Side-chain changes in a minibinder against a DinB-like protein

The surface covered by this binder is mostly helical, with strand and loop residues completing the site. It belongs to a DinB-like domain-containing protein from Pseudomonadota and mixes hydrophobic side chains with arginines and other polar groups.

Target sequence: MNIFTTLRAMPDRFEQLLAQVPGDCLNWEPANWAGIPSERFSALGHLGHLLDIETLGYQVRIQRTLDETLPQLVSLDGYQLAQDNDYPHQDPAVQLARFRAARTHTVSWLQGLPPSAWGRRAHYGNYGEITLDGLVRLLVSHDHQHLAGMQWLLMRLNADQGLHLPLA

Starting sequence of the 79-residue minibinder: SEFEEAMTRRLDRLQAAPPDEEDAVADDLWAEFDRQVEALARRYGMSLKLARAILKNLLAEIVFSNYGLRIYEIVFVRR

Co-folded model of the target and the binder:
Amino acid sequence: MNIFTTLRAMPDRFEQLLAQVPGDCLNWEPANWAGIPSERFSALGHLGHLLDIETLGYQVRIQRTLDETLPQLVSLDGYQLAQDNDYPHQDPAVQLARFRAARTHTVSWLQGLPPSAWGRRAHYGNYGEITLDGLVRLLVSHDHQHLAGMQWLLMRLNADQGLHLPLA
Amino acid sequence: SEFEEAMTRRLDRLQAAPPDEEDAVADDLWAEFDRQVEALARRYGMSLKLARAILKNLLAEIVFSNYGLRIYEIVFVRR
């Protein structure tokens, strides 16, 4: 599966996991976060985080990598964003639609880039110097991280709340 | 992909392993993981740190998608 097909599939993959969460558990948090492979987010928290990292993180980082010579890319404080944007009170349907639109834009944009763009370089935190290709692979990795986090959360929700939901 | 196949073979072995063999299978999995990190880094001209971050998250998703919490504990938590 090529990288663009992988990126395009993410909203559907996340929606499939989100749909397994009962509506009154969208903001549920476990008593013990030990073992989570991601940031410590509820289901609705993961959704708000994915949208904000897409629009304020990766789209900005991609644009700067295209426009500037060796820019210093910025990491976002994910927990501060969650607080500032009040993730627990966001509408899941609206935010999911926004995430779909943002990801569709990102992939269409990347697919339209000339081959020479992919070797452009930036500095990104503890990763040091990376190419645009590396940055986009980090976006794929970020998706994997939050899918794993959602799956962890669902397994904990079933165990801690006594729910017997069918799992994929 | 070569990474997914290599991890799946070892995760299948781990899932079938008796408890007294779990550590040895997990050790083999992480040895292969390290080889795959080096290969990815060479192929794309990226740092080992970046390659490791990418593959670690992919491994975690593979484990949760196909194996579950017990295997995740053995691979990630006991380590």

All structures and binding effects described here were computed, and none was measured in a laboratory.

At the start, the binder's third helix supplied most of the interface, helped by Tyr44 on helix 2 and by Leu69 and Tyr72 on helix 4. Each mutant was made from, and compared with, the best binder so far, called the parent sequence.

Tyr44→Gly + Leu50→Asp was predicted to weaken binding greatly. Tyr44 had rested against target Arg137, and Leu50, on helix 3, against a hydrophobic patch of target Tyr127, Ile130 and Leu138. The mutant could not be placed reliably on the target. Burying a charge in that patch is a plausible cost, but so is losing the tyrosine ring.

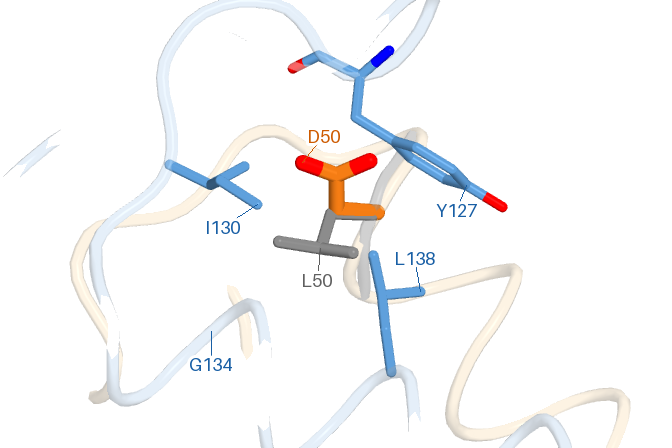
Leu50→Asp is overlaid on the parent's pose, with the old side chain gray, the new one orange, and target Tyr127, Ile130 and Leu138 blue. These views use one predicted model apiece and draw its polar contacts as dashes; some don't hold up in repeat predictions, and the text doesn't count them.

Asn57→Gln + Phe64→Asn came out far behind in the prediction. On helix 3, Asn57 had hydrogen-bonded to the side chain and backbone of target Ser141, while Phe64 lay among target Pro37, Ala148, Gln151, Trp152 and Met155. No dependable bound structure emerged. The longer glutamine may have spoiled the hydrogen-bond geometry, or asparagine may have suited the largely nonpolar surroundings of position 64 poorly.

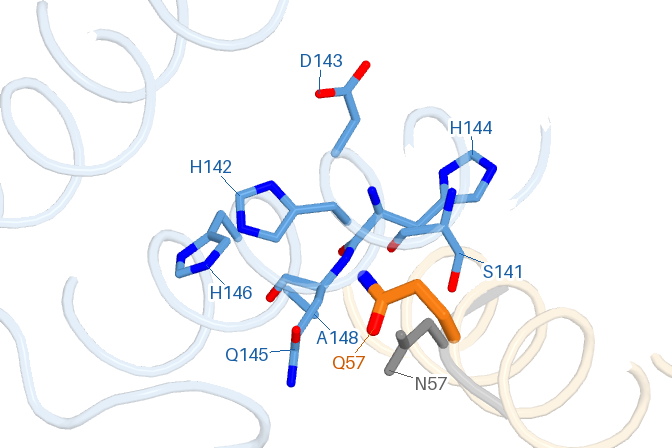
Asn57→Gln is overlaid on the parent's pose near target Ser141, His144 and Gln145.

With Leu40→Tyr, the modelled interaction got much stronger, and this mutant became the parent sequence. The leucine, on helix 2, had made no consistent contact with the target, and the tyrosine only grazed target Arg137. Binder Lys49 gained a hydrogen bond to the backbone of target Asn126, and binder Ile54 reached target Leu138, but some hydrogen bonds to target Ser141 and His144 disappeared. These contacts do not explain so large a gain.

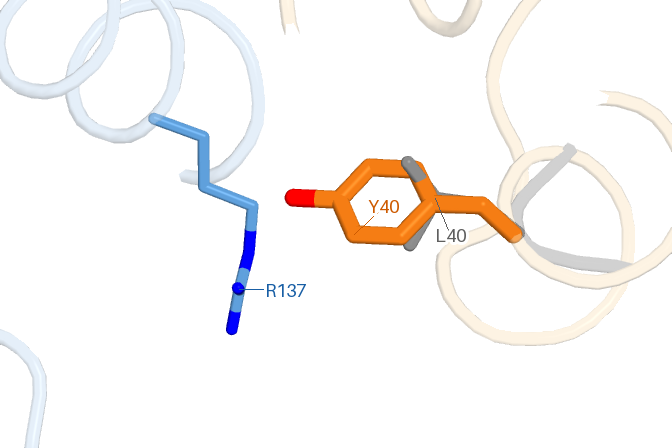
Leu40→Tyr is shown with target Arg137.

Tyr44→His was predicted to be tolerated, without benefit, and was not kept. Histidine preserved the packing against target Arg137 and added a hydrogen bond to it, as did binder Tyr40. Polar groups must give up water to pair, which may be why the extra bonds brought no advantage.

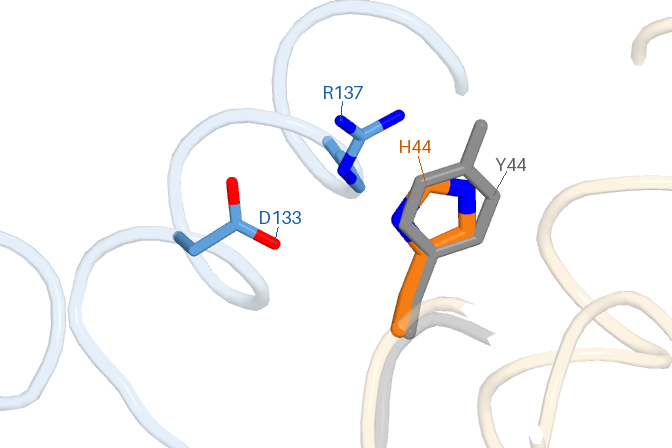
Tyr44→His is shown with target Asp133 and Arg137.

The Leu50→Trp mutant was predicted to bind more weakly. Tryptophan retained leucine's partners and also reached target Tyr124. However, binder Lys49 left target Asn126 for target Tyr127, with which binder Ala53 lost contact. The bulky ring apparently disturbed its neighbours more than its added hydrophobic surface repaid.

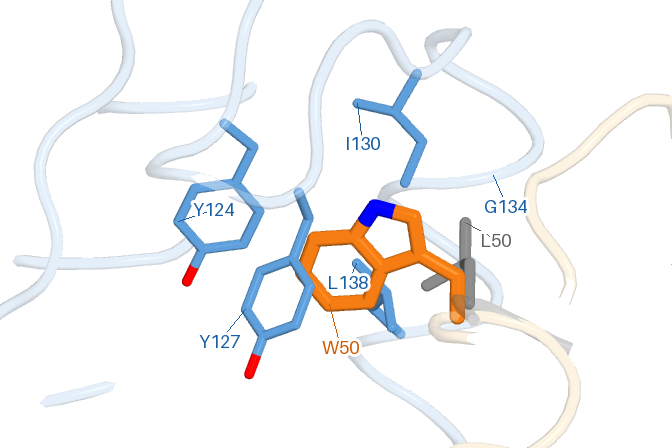
Leu50→Trp appears among target Tyr124, Tyr127, Ile130 and Leu138.

Leu50→Asn + Gly68→Phe was predicted to be severely damaging. Leu50 had occupied the hydrophobic patch, while Gly68, in a binder loop, had only brushed target Met155. The mutant's position on the target was uncertain. A polar residue at 50 was again a suspect, though replacing a flexible glycine could also have strained the loop.

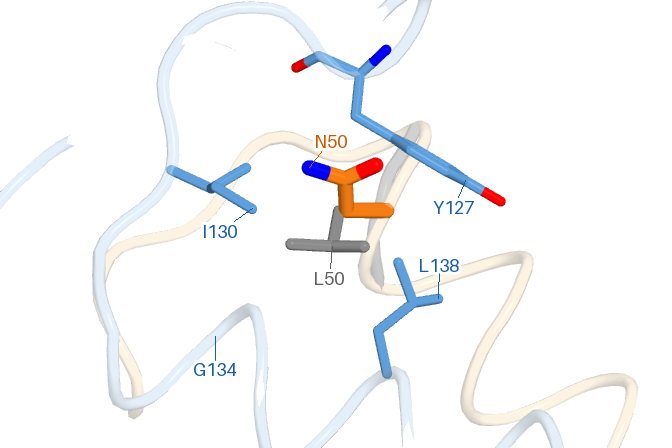
Leu50→Asn is overlaid on the parent's pose beside target Tyr127, Ile130 and Leu138.

Ala53→Glu + Phe64→Ala came out ahead in the prediction and became the parent sequence, with Tyr40 retained. Glu53 lay against target Tyr127 as alanine had, while Ala64 kept only target Gln151 among the phenylalanine's partners. On helix 4, binder Tyr72 gained contacts with target Trp152 and Met155, and binder Leu69 with target Arg156, although binder Lys49, Leu50 and Ile54 gave up some interactions. Removing the ring may have let helix 4 settle closer, but neither mutation was tested alone.

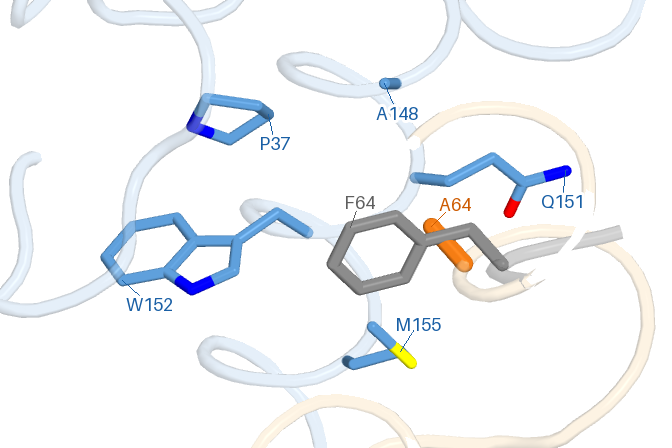
Phe64→Ala is shown with target Pro37, Ala148, Gln151, Trp152 and Met155.

Leu58→Glu + Ala64→Leu left predicted binding about the same, so the parent sequence stayed. Glu58 touched target His144 just as leucine had. Leu64 exchanged target Gln151 for target Pro37, Ala148, Trp152 and Met155, while binder Tyr72 lost its contact with that methionine. Positions 64 and 72 may partly compete for one surface.

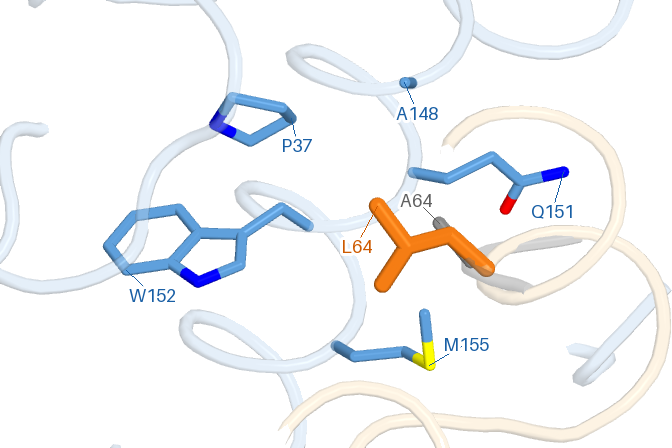
Ala64→Leu is shown with target Pro37, Ala148, Trp152 and Met155.

Glu61→Gln came out level in the prediction and was not adopted. Glutamine still leaned on target His144, but the salt bridge to target Arg13 was gone, along with the hydrogen bond from binder Ser65 to target Gln151. The charge pair seemed to contribute little overall.

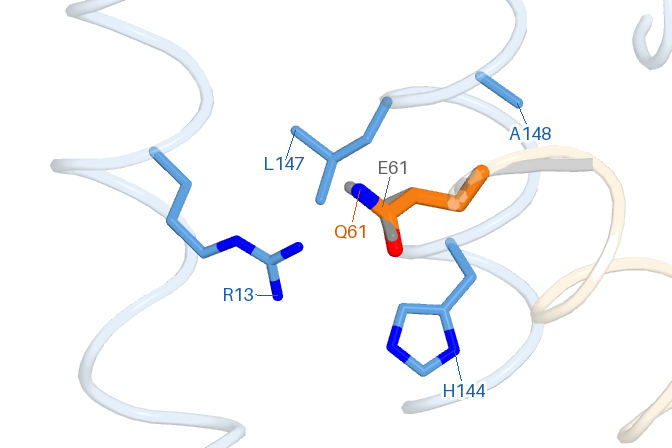
Glu61→Gln appears with target Arg13 and His144.

With Ile54→Thr + Ser65→Asn, the modelled interaction got much weaker. Ile54, on helix 3, had packed against target Arg137 and Ser141; threonine hydrogen-bonded to the serine but lost the arginine. Asn65 still touched target Gln151 without Ser65's hydrogen bond. Since that bond had also vanished in the neutral Glu61→Gln mutant, lost nonpolar bulk at 54 is the likelier cause, though unproven.

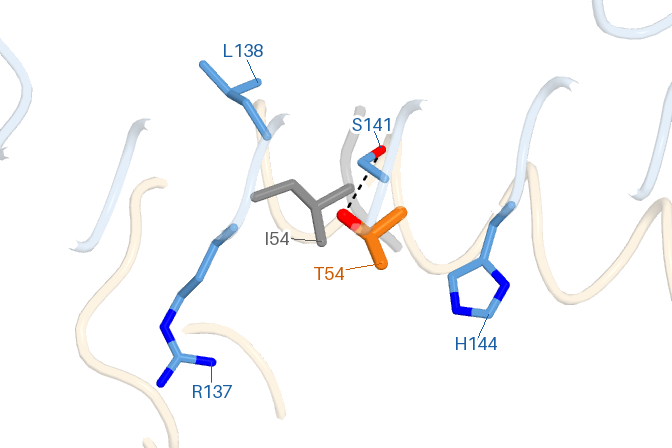
Ile54→Thr is shown with target Arg137, Leu138 and Ser141.

Ile54→Val + Leu58→Phe was predicted to be tolerated, leaving the parent sequence in place. Valine traded target Arg137 for target Leu138 and stayed against target Ser141, to which its backbone hydrogen-bonded. Phe58 extended from target His144 to target Val140 and Ser141. Valine resembles threonine in shape, so nonpolar character at 54 may matter more than reaching the arginine, unless the phenylalanine masked a loss.

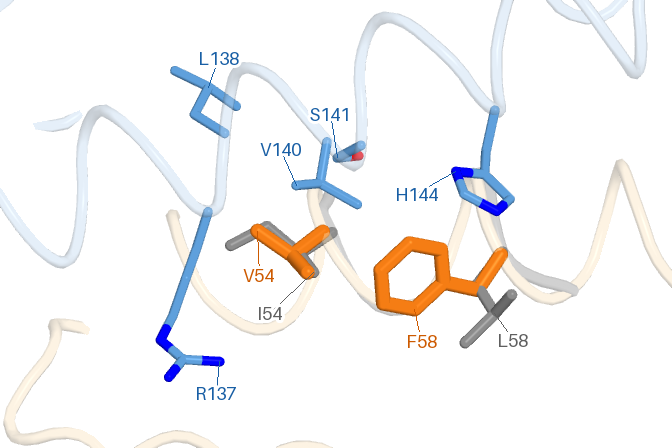
Ile54→Val + Leu58→Phe is shown with target Arg137, Leu138, Val140, Ser141 and His144.

Tyr44→Gly + Ile54→Ala fell far behind in the prediction. Both original side chains had packed against target Arg137, whereas Gly44 made no lasting contact and Ala54 merely skimmed target Ser141. New hydrogen bonds from binder Asn57 and Glu61 did not compensate. Stripping away the packing in this region probably did the harm, with each mutation's share unknown.

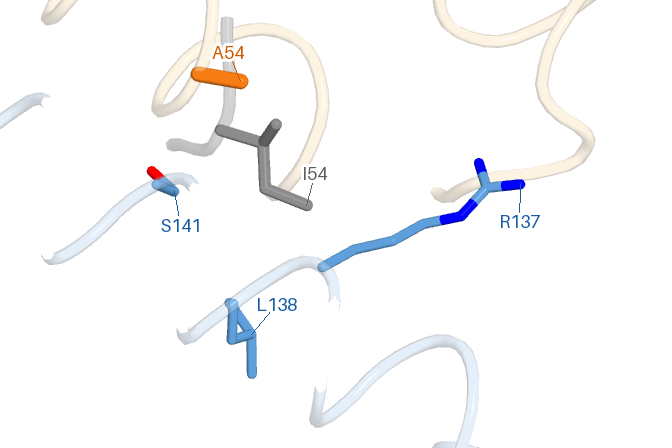
Ile54→Ala appears beside target Arg137, Leu138 and Ser141.

Leu50→Pro + Tyr72→Gly made little difference to the modelled interaction and was not carried forward. Proline kept leucine's contacts with target Tyr127 and Leu138, perhaps because it is nonpolar and fits near the start of a helix. Gly72 lost the hydrogen bond to the backbone of target Gly35 and all of tyrosine's packing. New contacts, including binder Ser47 with the backbone of target Tyr127 and binder Ala60 with target Pro37, may have offset this.

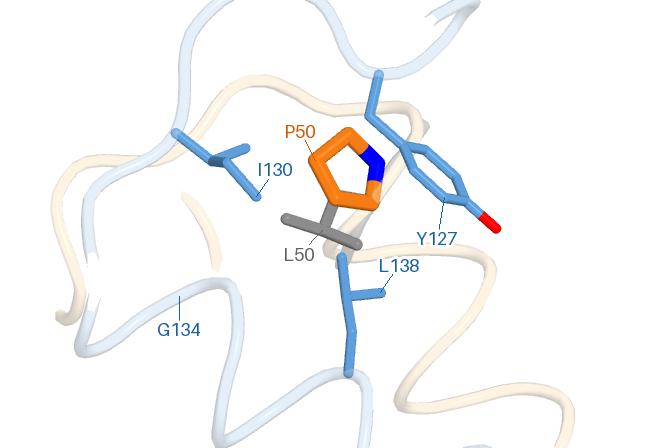
Leu50→Pro is shown with target Tyr127, Ile130 and Leu138.

The Glu61→Tyr mutant was predicted to bind about as tightly as the parent sequence, which was retained. Tyrosine replaced the salt bridge to target Arg13 with a hydrogen bond and spread from target His144 onto target Leu147 and Ala148. Covering more surface here earned no clear reward.

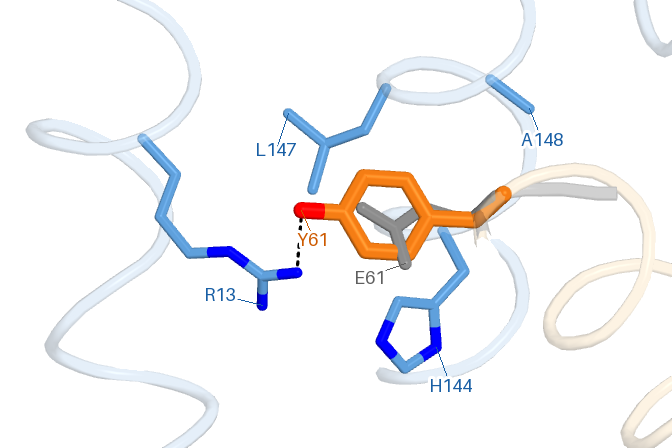
Glu61→Tyr appears among target Arg13, His144, Leu147 and Ala148.

Leu58→Gln + Leu69→Gly was predicted to be neutral and was set aside. Gln58 maintained the contact with target His144. Leu69 had lain against target Met155 and Arg156, whereas glycine scarcely reached the methionine, suggesting that this helix 4 packing was dispensable.

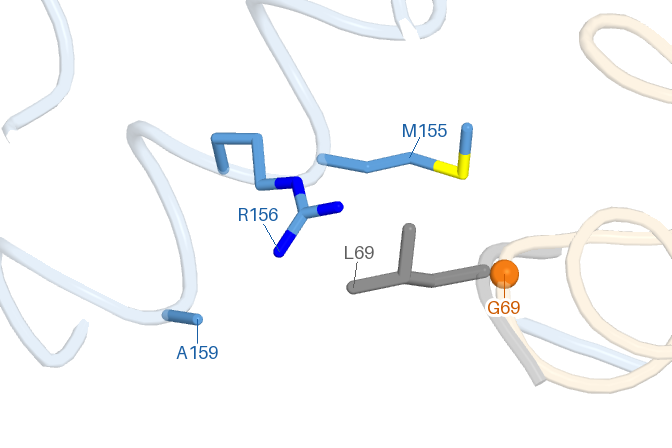
Leu69→Gly is shown with target Met155, Arg156 and Ala159.

Glu53→Ala + Leu58→Glu came out neither ahead nor behind in the prediction, and the parent sequence stood. Position 53 still touched target Tyr127, and position 58 target His144. This hints that the earlier paired gain owed more to Phe64→Ala than to Glu53, although the accompanying change at 58 prevents a clean test.

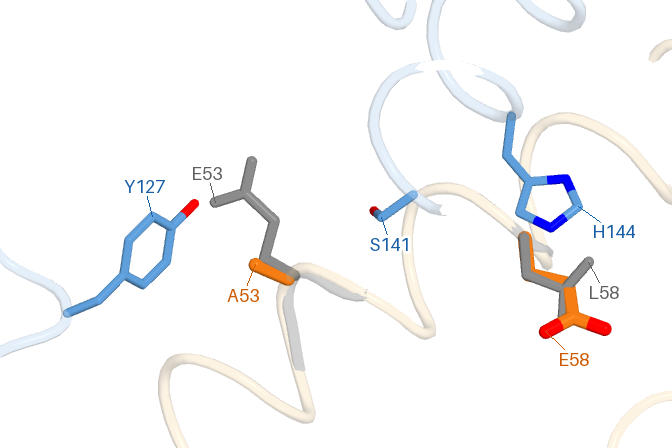
Glu53→Ala + Leu58→Glu is shown with target Tyr127, Ser141 and His144.

The best design overall carried Leu40→Tyr + Ala53→Glu + Phe64→Ala. It was predicted to bind much more tightly than the starting sequence, with a confidently modelled interface.

Final sequence: SEFEEAMTRRLDRLQAAPPDEEDAVADDLWAEFDRQVEAYARRYGMSLKLAREILKNLLAEIVASNYGLRIYEIVFVRR

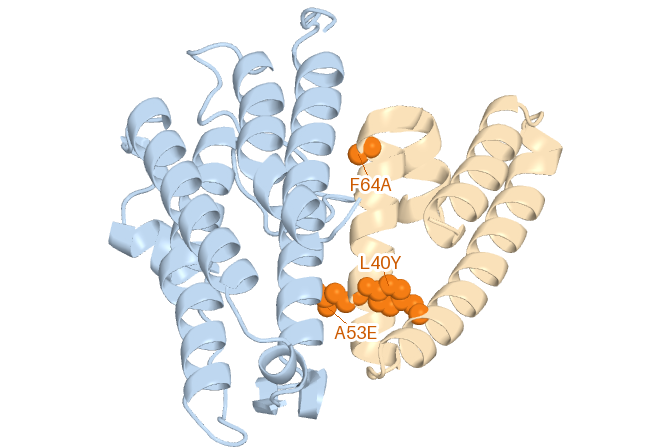
The final complex is shown with the target pale blue, the binder pale orange, and side chains that differ from the start as orange spheres.

Against this target, the predictions favor moderately sized nonpolar side chains at binder positions 50 and 54, the former facing target Tyr127 and Leu138, the latter target Arg137 and Ser141. They also favor tyrosine at 40 and a ring, tyrosine or histidine, at 44, both near target Arg137. Asn57, hydrogen-bonded to target Ser141, appears worth keeping, and alanine or leucine suffices at 64, although the evidence for both positions came from paired mutations. Binder positions 53, 58 and 61 accepted varied chemistry, and 69 and 72 each tolerated glycine in a double mutant. The predictions argue against tryptophan at 50 and, less certainly because the changes came in pairs, against polar residues at 50 or 54, glycine at 44, alanine at 54, and glutamine at 57 together with asparagine at 64.